The target was a transposase from Bacillota.

Target sequence: MKEERYHVALDDYEHGIIIRSLNDTKTELKNRGKTTDAVDDLIIKFGYAPKKKFKVVERKDCSCRESR

Starting antibody Fv, with each chain numbered sequentially: VH: EVQLVQSGAEVKKPGASVKVSCKASGYTITGGLHHWVRQAPGQGLEWIGGIDIKFNITFYRRKFQGRVTMTADTSTSTVYMELSSLRSEDTAVYYCARTDDESFAIAYWGQGTLVTVSS VL: DVQVTQSPSSLSASVGDRVTITCRSSESLEDEDGDNQLSWYLHKPGKAPQLLIYEASNRESGVPDRFSGSGSGTDFTLTISSLQPEDFATYYCQQTKHSHWTFGQGTKVEIK

Predicted complex (target, then binder):
């Protein structure tokens, strides 16, 4: 791989926490007069990406945690 | 069958507001991203914004920020767009729309609602 | 906002002609999976727009084989291999990679 990427599996509860947290950040940015473009992109990426294009990777062995 | 049926044509004076409704059937409206797109006479398609109904998150094009409000009523399966402080250049056909389940492309469109803003 | 520019603005063609329309984006539309977030629509007066191509090159269900899309990054093309009477319309590209999803200006295809 050219770049390291993070792959996780999310249930509906975890997904909901992530989306609501991103929306809280969006609200804070708006209140400070800042652009929300990056957060909007993340909300759409996590919330509405086509199902066939989600890459879901389950962690199998925590002893393989990187020390590199 | 997915259907999006919009409210009827409106005639408004400058400075007024308009609220267009879009009733959805054939799917669960919390499952997709809904959009509003307009076309003024002699102009191209223009994206206004969108709404994530499940989380009640709105996305507005900067040009419309402060004048547009998008809402939904899940009990009636209806999406709304309200545009305030109307000007003559807001005269257009307004479309509600929904993305496909397989992509971010807009696969489903309402029939359009003509909004005319005149003195 | 990401700029999306179509060319030509209009063209005249006959039934059976090959038609090519281009779309240029001010920023790359390629996502992390290598898919290009660019769609093509057909629009006729008095009708709702119709999705033709999604992700630059995939035909929407029910769209005839004569429609094809190509390109990547910033440069994209819609091709109609043999123009039919029902294809006289205005065509739009749209980017869906960057916030505030923008349409091109449109290309009107008229009968010669």
């Amino acid at each position: 791989m050219k770049e390291e990427r993070y792959h996780v599996a999310l249930d509906d509860y975890e997904h909901g926490i992530i989306i609501r947290s991103l929306n809280d950040t969006k609200t804070e940015l708006k209140n400070r007069g800042k652009t929300t473009d990056a957060v909007d992109d993340l909300i759409i990426k996590f919330g509405y990406a086509p199902k066939k294009k989600f890459k879901v990777v389950e962690r199998k062995d925590c002893s393989c945690r990187e020390s590199r | 069958e997915v259907q999006l049926v919009q409210s009827g044509a409106e005639v408004k004076k400058p400075g007024a507001s308009v609220k267009v409704s879009c009733k959805a059937s054939g799917y669960t409206i919390t499952g997709g991203l809904h959009h509003w797109v307009r076309q003024a006479p002699g102009q191209g398609l223009e994206w206004i914004g969108g709404i994530d109904i499940k989380f009640n998150i709105t996305f507005y094009r900067r040009k419309f920020q402060g004048r547009v409000t998008m809402t939904a009523d899940t009990s009636t399966s209806t999406v709304y767009m309200e545009l305030s402080s109307l000007r003559s250049e807001d005269t257009a056909v307004y479309y509600c729309a929904r993305t496909d389940d397989e992509s971010f492309a807009i696969a489903y469109w309402g029939q359009g609602t003509l909004v005319t803003v005149s003195s | 906002d990401v700029q999306v520019t179509q060319s030509p603005s209009s063209l005249s063609a006959s039934v059976g002609d090959r038609v090519t329309i281009t779309c240029r984006s001010s920023e790359s539309l390629e996502d992390e999976d290598g898919d290009n977030q660019l769609s093509w629509y057909l629009h006729k007066p008095g009708k709702a727009p119709q999705l033709l191509i999604y992700e630059a090159s995939n035909r929407e269900s029910g769209v005839p084989d004569r429609f094809s899309g190509s390109g990547s990054g910033t440069d994209f093309t819609l091709t109609i291999s043999s123009l039919q009477p029902e294809d006289f319309a205005t065509y739009y590209c749209q980017q869906t990679k960057h916030s505030h999803w923008t349409f091109g200006q449109g290309t009107k295809v008229e009968i010669k």

All structures and effects described here were computed, by predicting each complex and scoring its interface, and none was measured.

The first variant carried heavy-chain p.Gly32Phe, at a CDR-H1 glycine that only grazed target Tyr48. It ranked higher than the starting design and became the incumbent, the design on which further substitutions were made. The phenylalanine also only grazed Tyr48, so the contacts did not explain the gain.

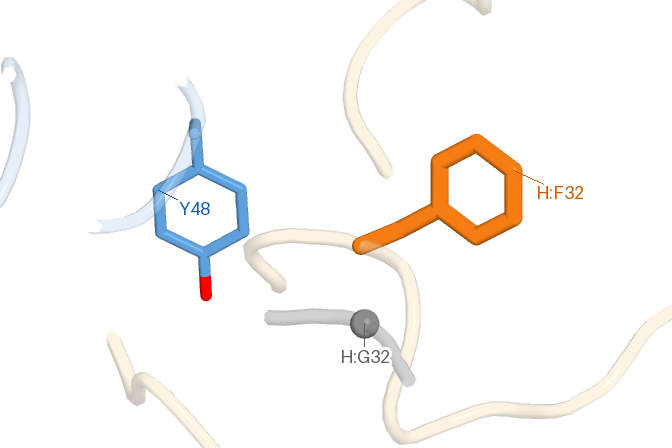
Heavy-chain p.Gly32Phe beside target Tyr48, with the old side chain in gray, the new one in orange and the target in blue. Only one of the repeated predictions is pictured each time, with dashes for its possible hydrogen bonds; the text counts only contacts that most of the models share.

Light-chain p.His98Leu replaced a CDR-L3 histidine in marginal contact with target Asp41. Computed binding was essentially unchanged, and the incumbent was kept. Leucine made the same marginal contact, suggesting that this side chain contributed little here.

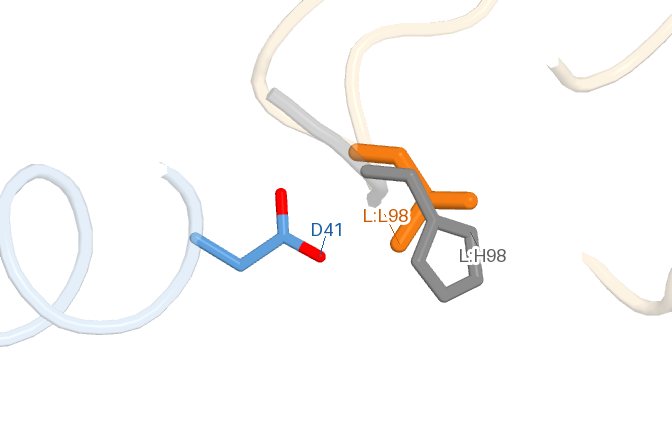
Light-chain p.His98Leu beside target Asp41.

Heavy-chain p.Ile51Leu was combined with light-chain p.Ser99Gln + p.His100Arg. Ile51 had brushed target Tyr48, Ser99 had rested against target Asp40 and Asp41 with two hydrogen bonds to the latter, and His100 had hydrogen-bonded to Asp40. The variant ranked far lower and could not be placed reliably on the target. Longer side chains may have crowded the acidic patch, although no single substitution could be blamed.

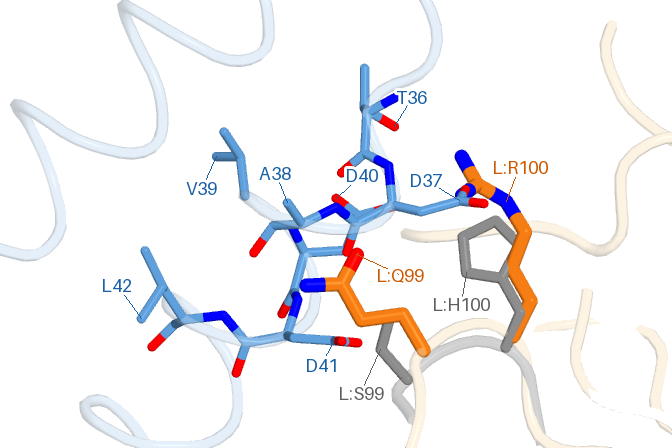
Light-chain p.Ser99Gln + p.His100Arg, overlaid on the incumbent's pose near target Asp37, Asp40 and Asp41.

Light-chain p.His100Phe changed only the histidine that hydrogen-bonded to target Asp40. Predicted affinity was lower. The phenylalanine lay against target Asp37 instead, and a nonpolar ring unable to form that bond was probably a poor partner for these carboxylates.

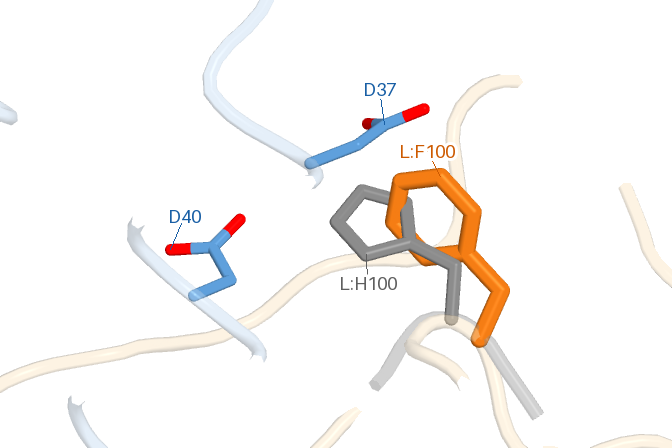
Light-chain p.His100Phe with target Asp37 and Asp40.

In CDR-H2, heavy-chain p.Phe55Ile replaced a ring that covered target His15, Gly16 and Ile19. Computed binding went down. Isoleucine reached only Ile19, and heavy-chain Asp52 stopped packing against target Tyr48, although heavy-chain Asp101 gained a backbone hydrogen bond to target Lys51. A broad ring probably fitted the shallow helix surface at Gly16 better than a short, branched side chain.

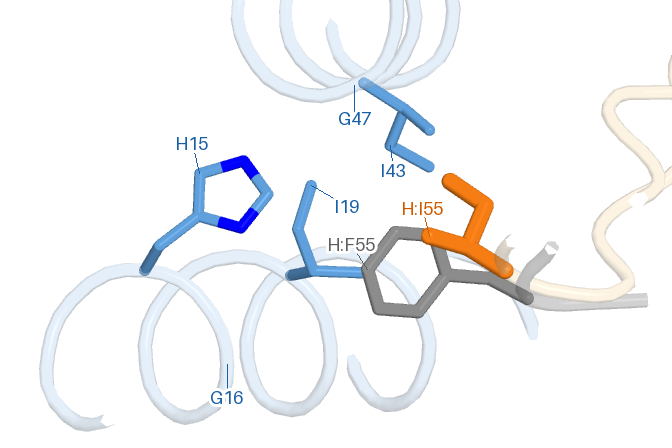
Heavy-chain p.Phe55Ile with target His15, Gly16 and Ile19.

Light-chain p.His98Phe again altered the histidine at the edge of target Asp41. The substitution was predicted to be tolerated, without advantage, and was not retained. Like leucine, phenylalanine scarcely reached Asp41, so a hydrophobic group apparently had little to gain here.

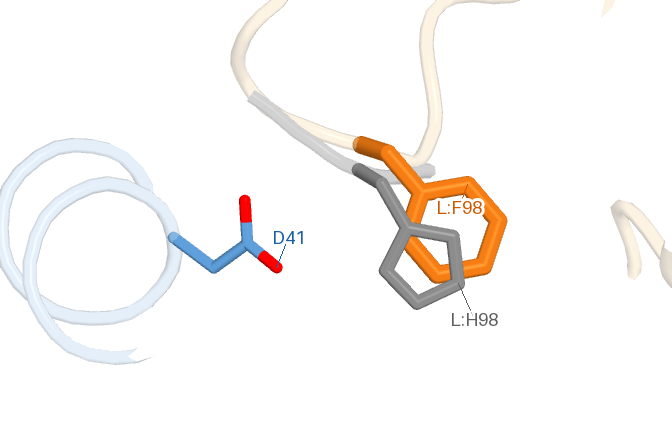
Light-chain p.His98Phe beside target Asp41.

Heavy-chain p.Ile57Thr + p.Glu102Tyr + p.Phe104Glu spanned CDR-H2 and CDR-H3. Ile57 had contacted target Asn23, Lys26 and Ile43, Glu102 had no consistent partner, and Phe104 had lain against target Ile44 and Tyr48. By the model, this variant was much less likely to bind. No dependable pose emerged. Making two hydrophobic contact residues polar, one of them charged, was a plausible cause, but their effects were not separated.

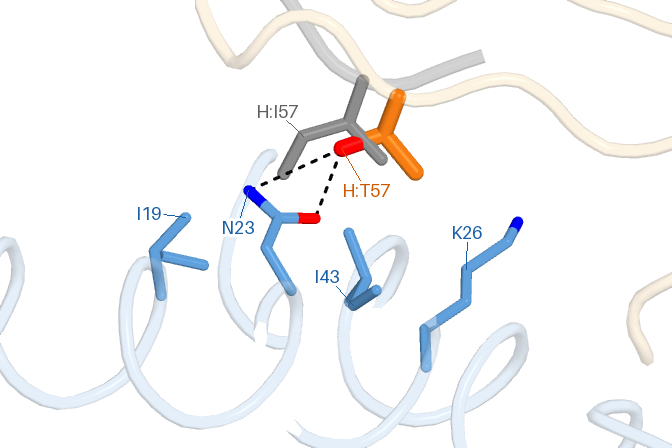
Heavy-chain p.Ile57Thr with target Ile19, Asn23, Lys26 and Ile43.

Heavy-chain p.Phe59Glu exchanged the CDR-H2 ring seated on target Asp40, Ile43 and Ile44. It was predicted to be severely damaging, and the arrangement of the complex became uncertain. Glutamate presumably left the two isoleucines poorly covered while bringing a negative charge close to Asp40.

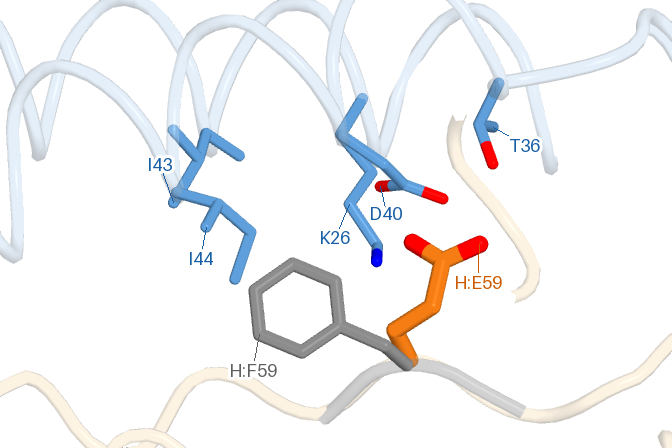
Heavy-chain p.Phe59Glu, overlaid on the incumbent's pose near target Asp40, Ile43 and Ile44.

The next variant was heavy-chain p.Leu33Val + p.Phe55Leu + p.Thr58Asn. Leu33 had touched target Tyr48, Phe55 had covered target His15, Gly16 and Ile19, and the Thr58 backbone had hydrogen-bonded to target Lys26. Predicted affinity was far lower, and no contacts could be assigned with confidence. Loss of the Phe55 ring may have contributed, as with isoleucine, but the other substitutions could also have mattered.

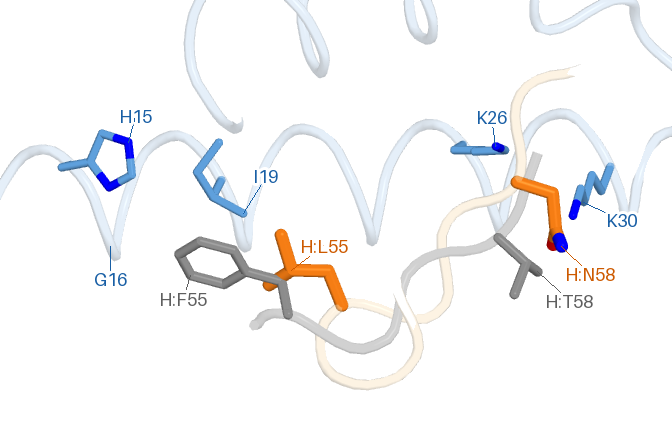
Heavy-chain p.Phe55Leu + p.Thr58Asn with target His15, Gly16, Ile19 and Lys26.

Heavy-chain p.Gly31Lys + p.Phe104Leu was paired with light-chain p.Ser99Thr. Gly31 had skimmed target Tyr48, Phe104 had contacted target Ile44 and Tyr48, and Ser99 had engaged target Asp40 and Asp41. Computed binding went up, and all three substitutions passed into the new incumbent. Lys31 remained peripheral, Leu104 kept the Ile44 contact, and Thr99 preserved the packing against Asp40 and both hydrogen bonds to Asp41. Conserving a hydrophobic group and a hydroxyl probably kept the interface intact, but the contacts did not identify the source of the gain.

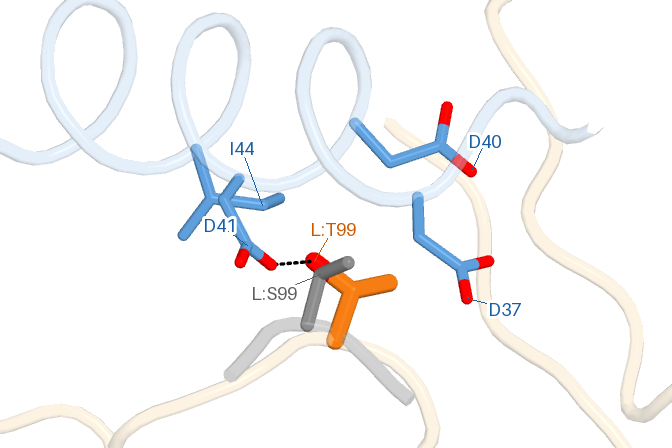
Light-chain p.Ser99Thr with target Asp37, Asp40, Asp41 and Ile44.

Heavy-chain p.Leu33Ile + p.Asp52Gly + p.Ile57Tyr followed. In the incumbent, Leu33 lay against target Ile44 and Tyr48, Asp52 packed against and hydrogen-bonded to Tyr48, and Ile57 met target Asn23, Lys26 and Ile43. The combination ranked far lower. Ile33 kept both partners, but Gly52 offered Tyr48 only a backbone hydrogen bond, and Tyr57 retained only Ile43. Heavy-chain Phe55 traded target Gly16 and Arg20 for Gly47 and Tyr48, while heavy-chain Phe59 lost target Asp40. Together, the substitutions appeared to reseat CDR-H2 unfavorably.

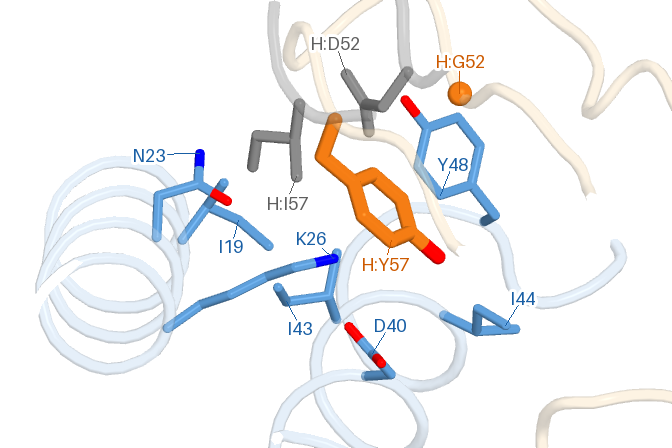
Heavy-chain p.Asp52Gly + p.Ile57Tyr with target Asn23, Lys26, Ile43 and Tyr48.

Heavy-chain p.Leu33Asp + p.Phe59Leu + p.Leu104His altered three residues that converged on target Ile44, with Leu33 also touching target Tyr48 and Phe59 touching target Asp40 and Ile43. Computed binding fell steeply, and the model found no reliable placement. Two polar side chains and a smaller hydrophobic one probably disrupted the nonpolar cover over Ile44, though their individual shares were unknown.

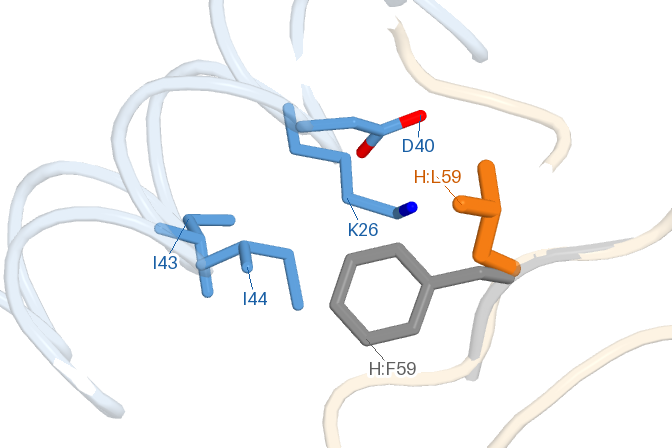
Heavy-chain p.Phe59Leu, overlaid on the incumbent's pose near target Asp40, Ile43 and Ile44.

Heavy-chain p.Asp52Met replaced the aspartate that touched and hydrogen-bonded to target Tyr48. The substitution was predicted to be advantageous, and this variant became the incumbent. Methionine gave up that bond but packed against both Tyr48 and target Ile43, while the backbone of heavy-chain Leu33 gained a hydrogen bond to Tyr48. A flexible, nonpolar side chain likely suited this hydrophobic patch better than a carboxylate, which is costly to remove from water.

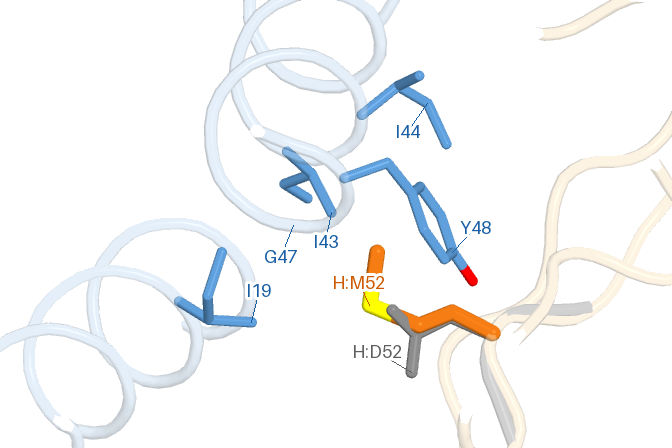
Heavy-chain p.Asp52Met with target Ile43, Ile44 and Tyr48.

Heavy-chain p.Phe59Ile put an aliphatic side chain in place of the ring on target Asp40, Ile43 and Ile44. The model rated the variant much less likely to bind. Isoleucine kept Asp40 and Ile44 but missed Ile43, and light-chain His98 lost a hydrogen bond that it made to target Asp41 in the incumbent. Taken with the glutamate result, this suggested that the position needed the size and shape of the ring as well as its hydrophobicity.

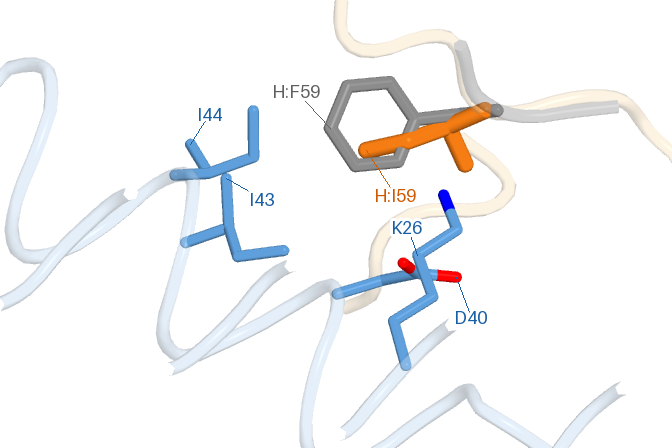
Heavy-chain p.Phe59Ile with target Lys26, Asp40, Ile43 and Ile44.

Heavy-chain p.Phe32Arg changed the CDR-H1 residue on the fringe of target Tyr48. The variant ranked about level with the incumbent, so phenylalanine stayed. Arginine made equally little contact, which implied that the earlier gain over glycine did not depend on an aromatic ring.

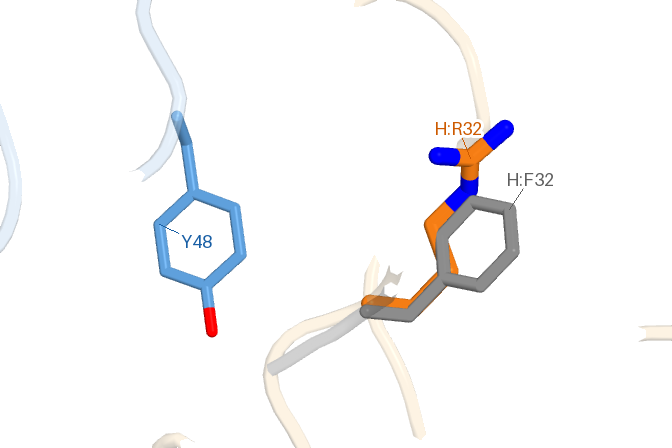
Heavy-chain p.Phe32Arg beside target Tyr48.

In CDR-L1, light-chain p.Glu32Asp shortened a residue that rested against target Arg5 and hydrogen-bonded to it through the backbone. Predicted affinity hardly moved, and glutamate was retained. Aspartate kept the backbone bond and exchanged the packing for a salt bridge with target Lys45, changes that may have offset each other.

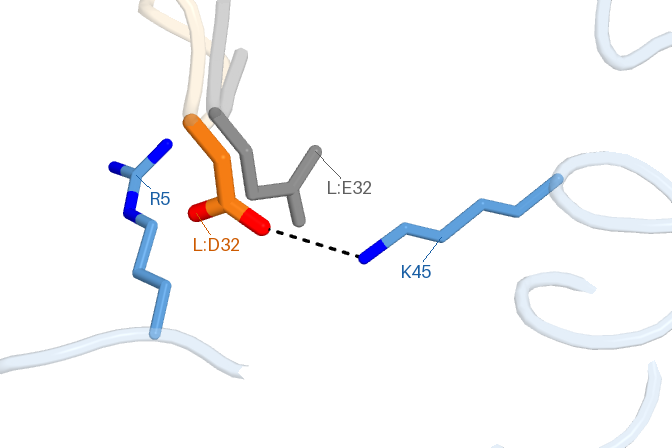
Light-chain p.Glu32Asp with target Arg5 and Lys45.

Heavy-chain p.Leu33Trp enlarged the residue that contacted target Ile44 and Tyr48 and formed a backbone hydrogen bond to the latter. It was predicted to be strongly damaging. Tryptophan added target Gly47 but lost that bond. Heavy-chain Met52 separated from target Ile43, and heavy-chain Phe59 and Leu104 from Ile44. The bulky indole probably pushed its neighbors off the helix, a loss that new light-chain contacts with target Asp37, Lys45 and Lys52 apparently could not repay.

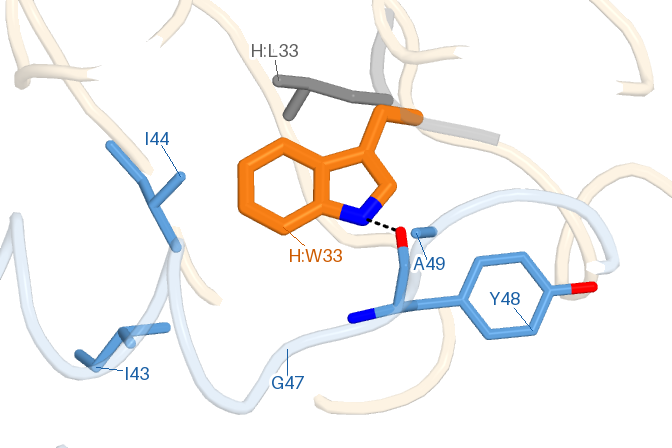
Heavy-chain p.Leu33Trp with target Ile43, Ile44, Gly47 and Tyr48.

The best design overall carried heavy-chain p.Gly31Lys + p.Gly32Phe + p.Asp52Met + p.Phe104Leu and light-chain p.Ser99Thr. It ranked far higher than the starting design, and its interface was predicted with confidence.

Final sequence: VH: EVQLVQSGAEVKKPGASVKVSCKASGYTITKFLHHWVRQAPGQGLEWIGGIMIKFNITFYRRKFQGRVTMTADTSTSTVYMELSSLRSEDTAVYYCARTDDESLAIAYWGQGTLVTVSS VL: DVQVTQSPSSLSASVGDRVTITCRSSESLEDEDGDNQLSWYLHKPGKAPQLLIYEASNRESGVPDRFSGSGSGTDFTLTISSLQPEDFATYYCQQTKHTHWTFGQGTKVEIK

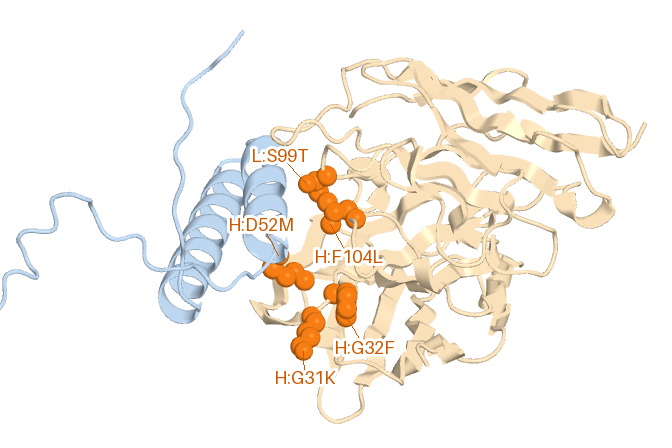
The final complex, with the target in pale blue, the binder in pale orange and side chains that differ from the start as orange spheres.

The predictions favored a close-fitting hydrophobic cover over target Ile43, Ile44 and Tyr48, supplied by heavy-chain Leu33, Met52, Phe59 and Leu104. On the target helix bearing His15 to Lys26, they favored a ring at heavy-chain position 55, accompanied by Ile57 and the Thr58 backbone, although those two were never varied alone. Target Asp40 and Asp41 were best matched by polar light-chain residues: a small hydroxyl side chain at position 99, and histidine rather than phenylalanine at 100. Heavy-chain position 32 accepted phenylalanine or arginine, and light-chain positions 32 and 98 tolerated the substitutions tried. The predictions argued against removing the rings at heavy-chain positions 55 and 59, placing tryptophan at heavy-chain position 33, or directing acidic side chains at the target's hydrophobic patch.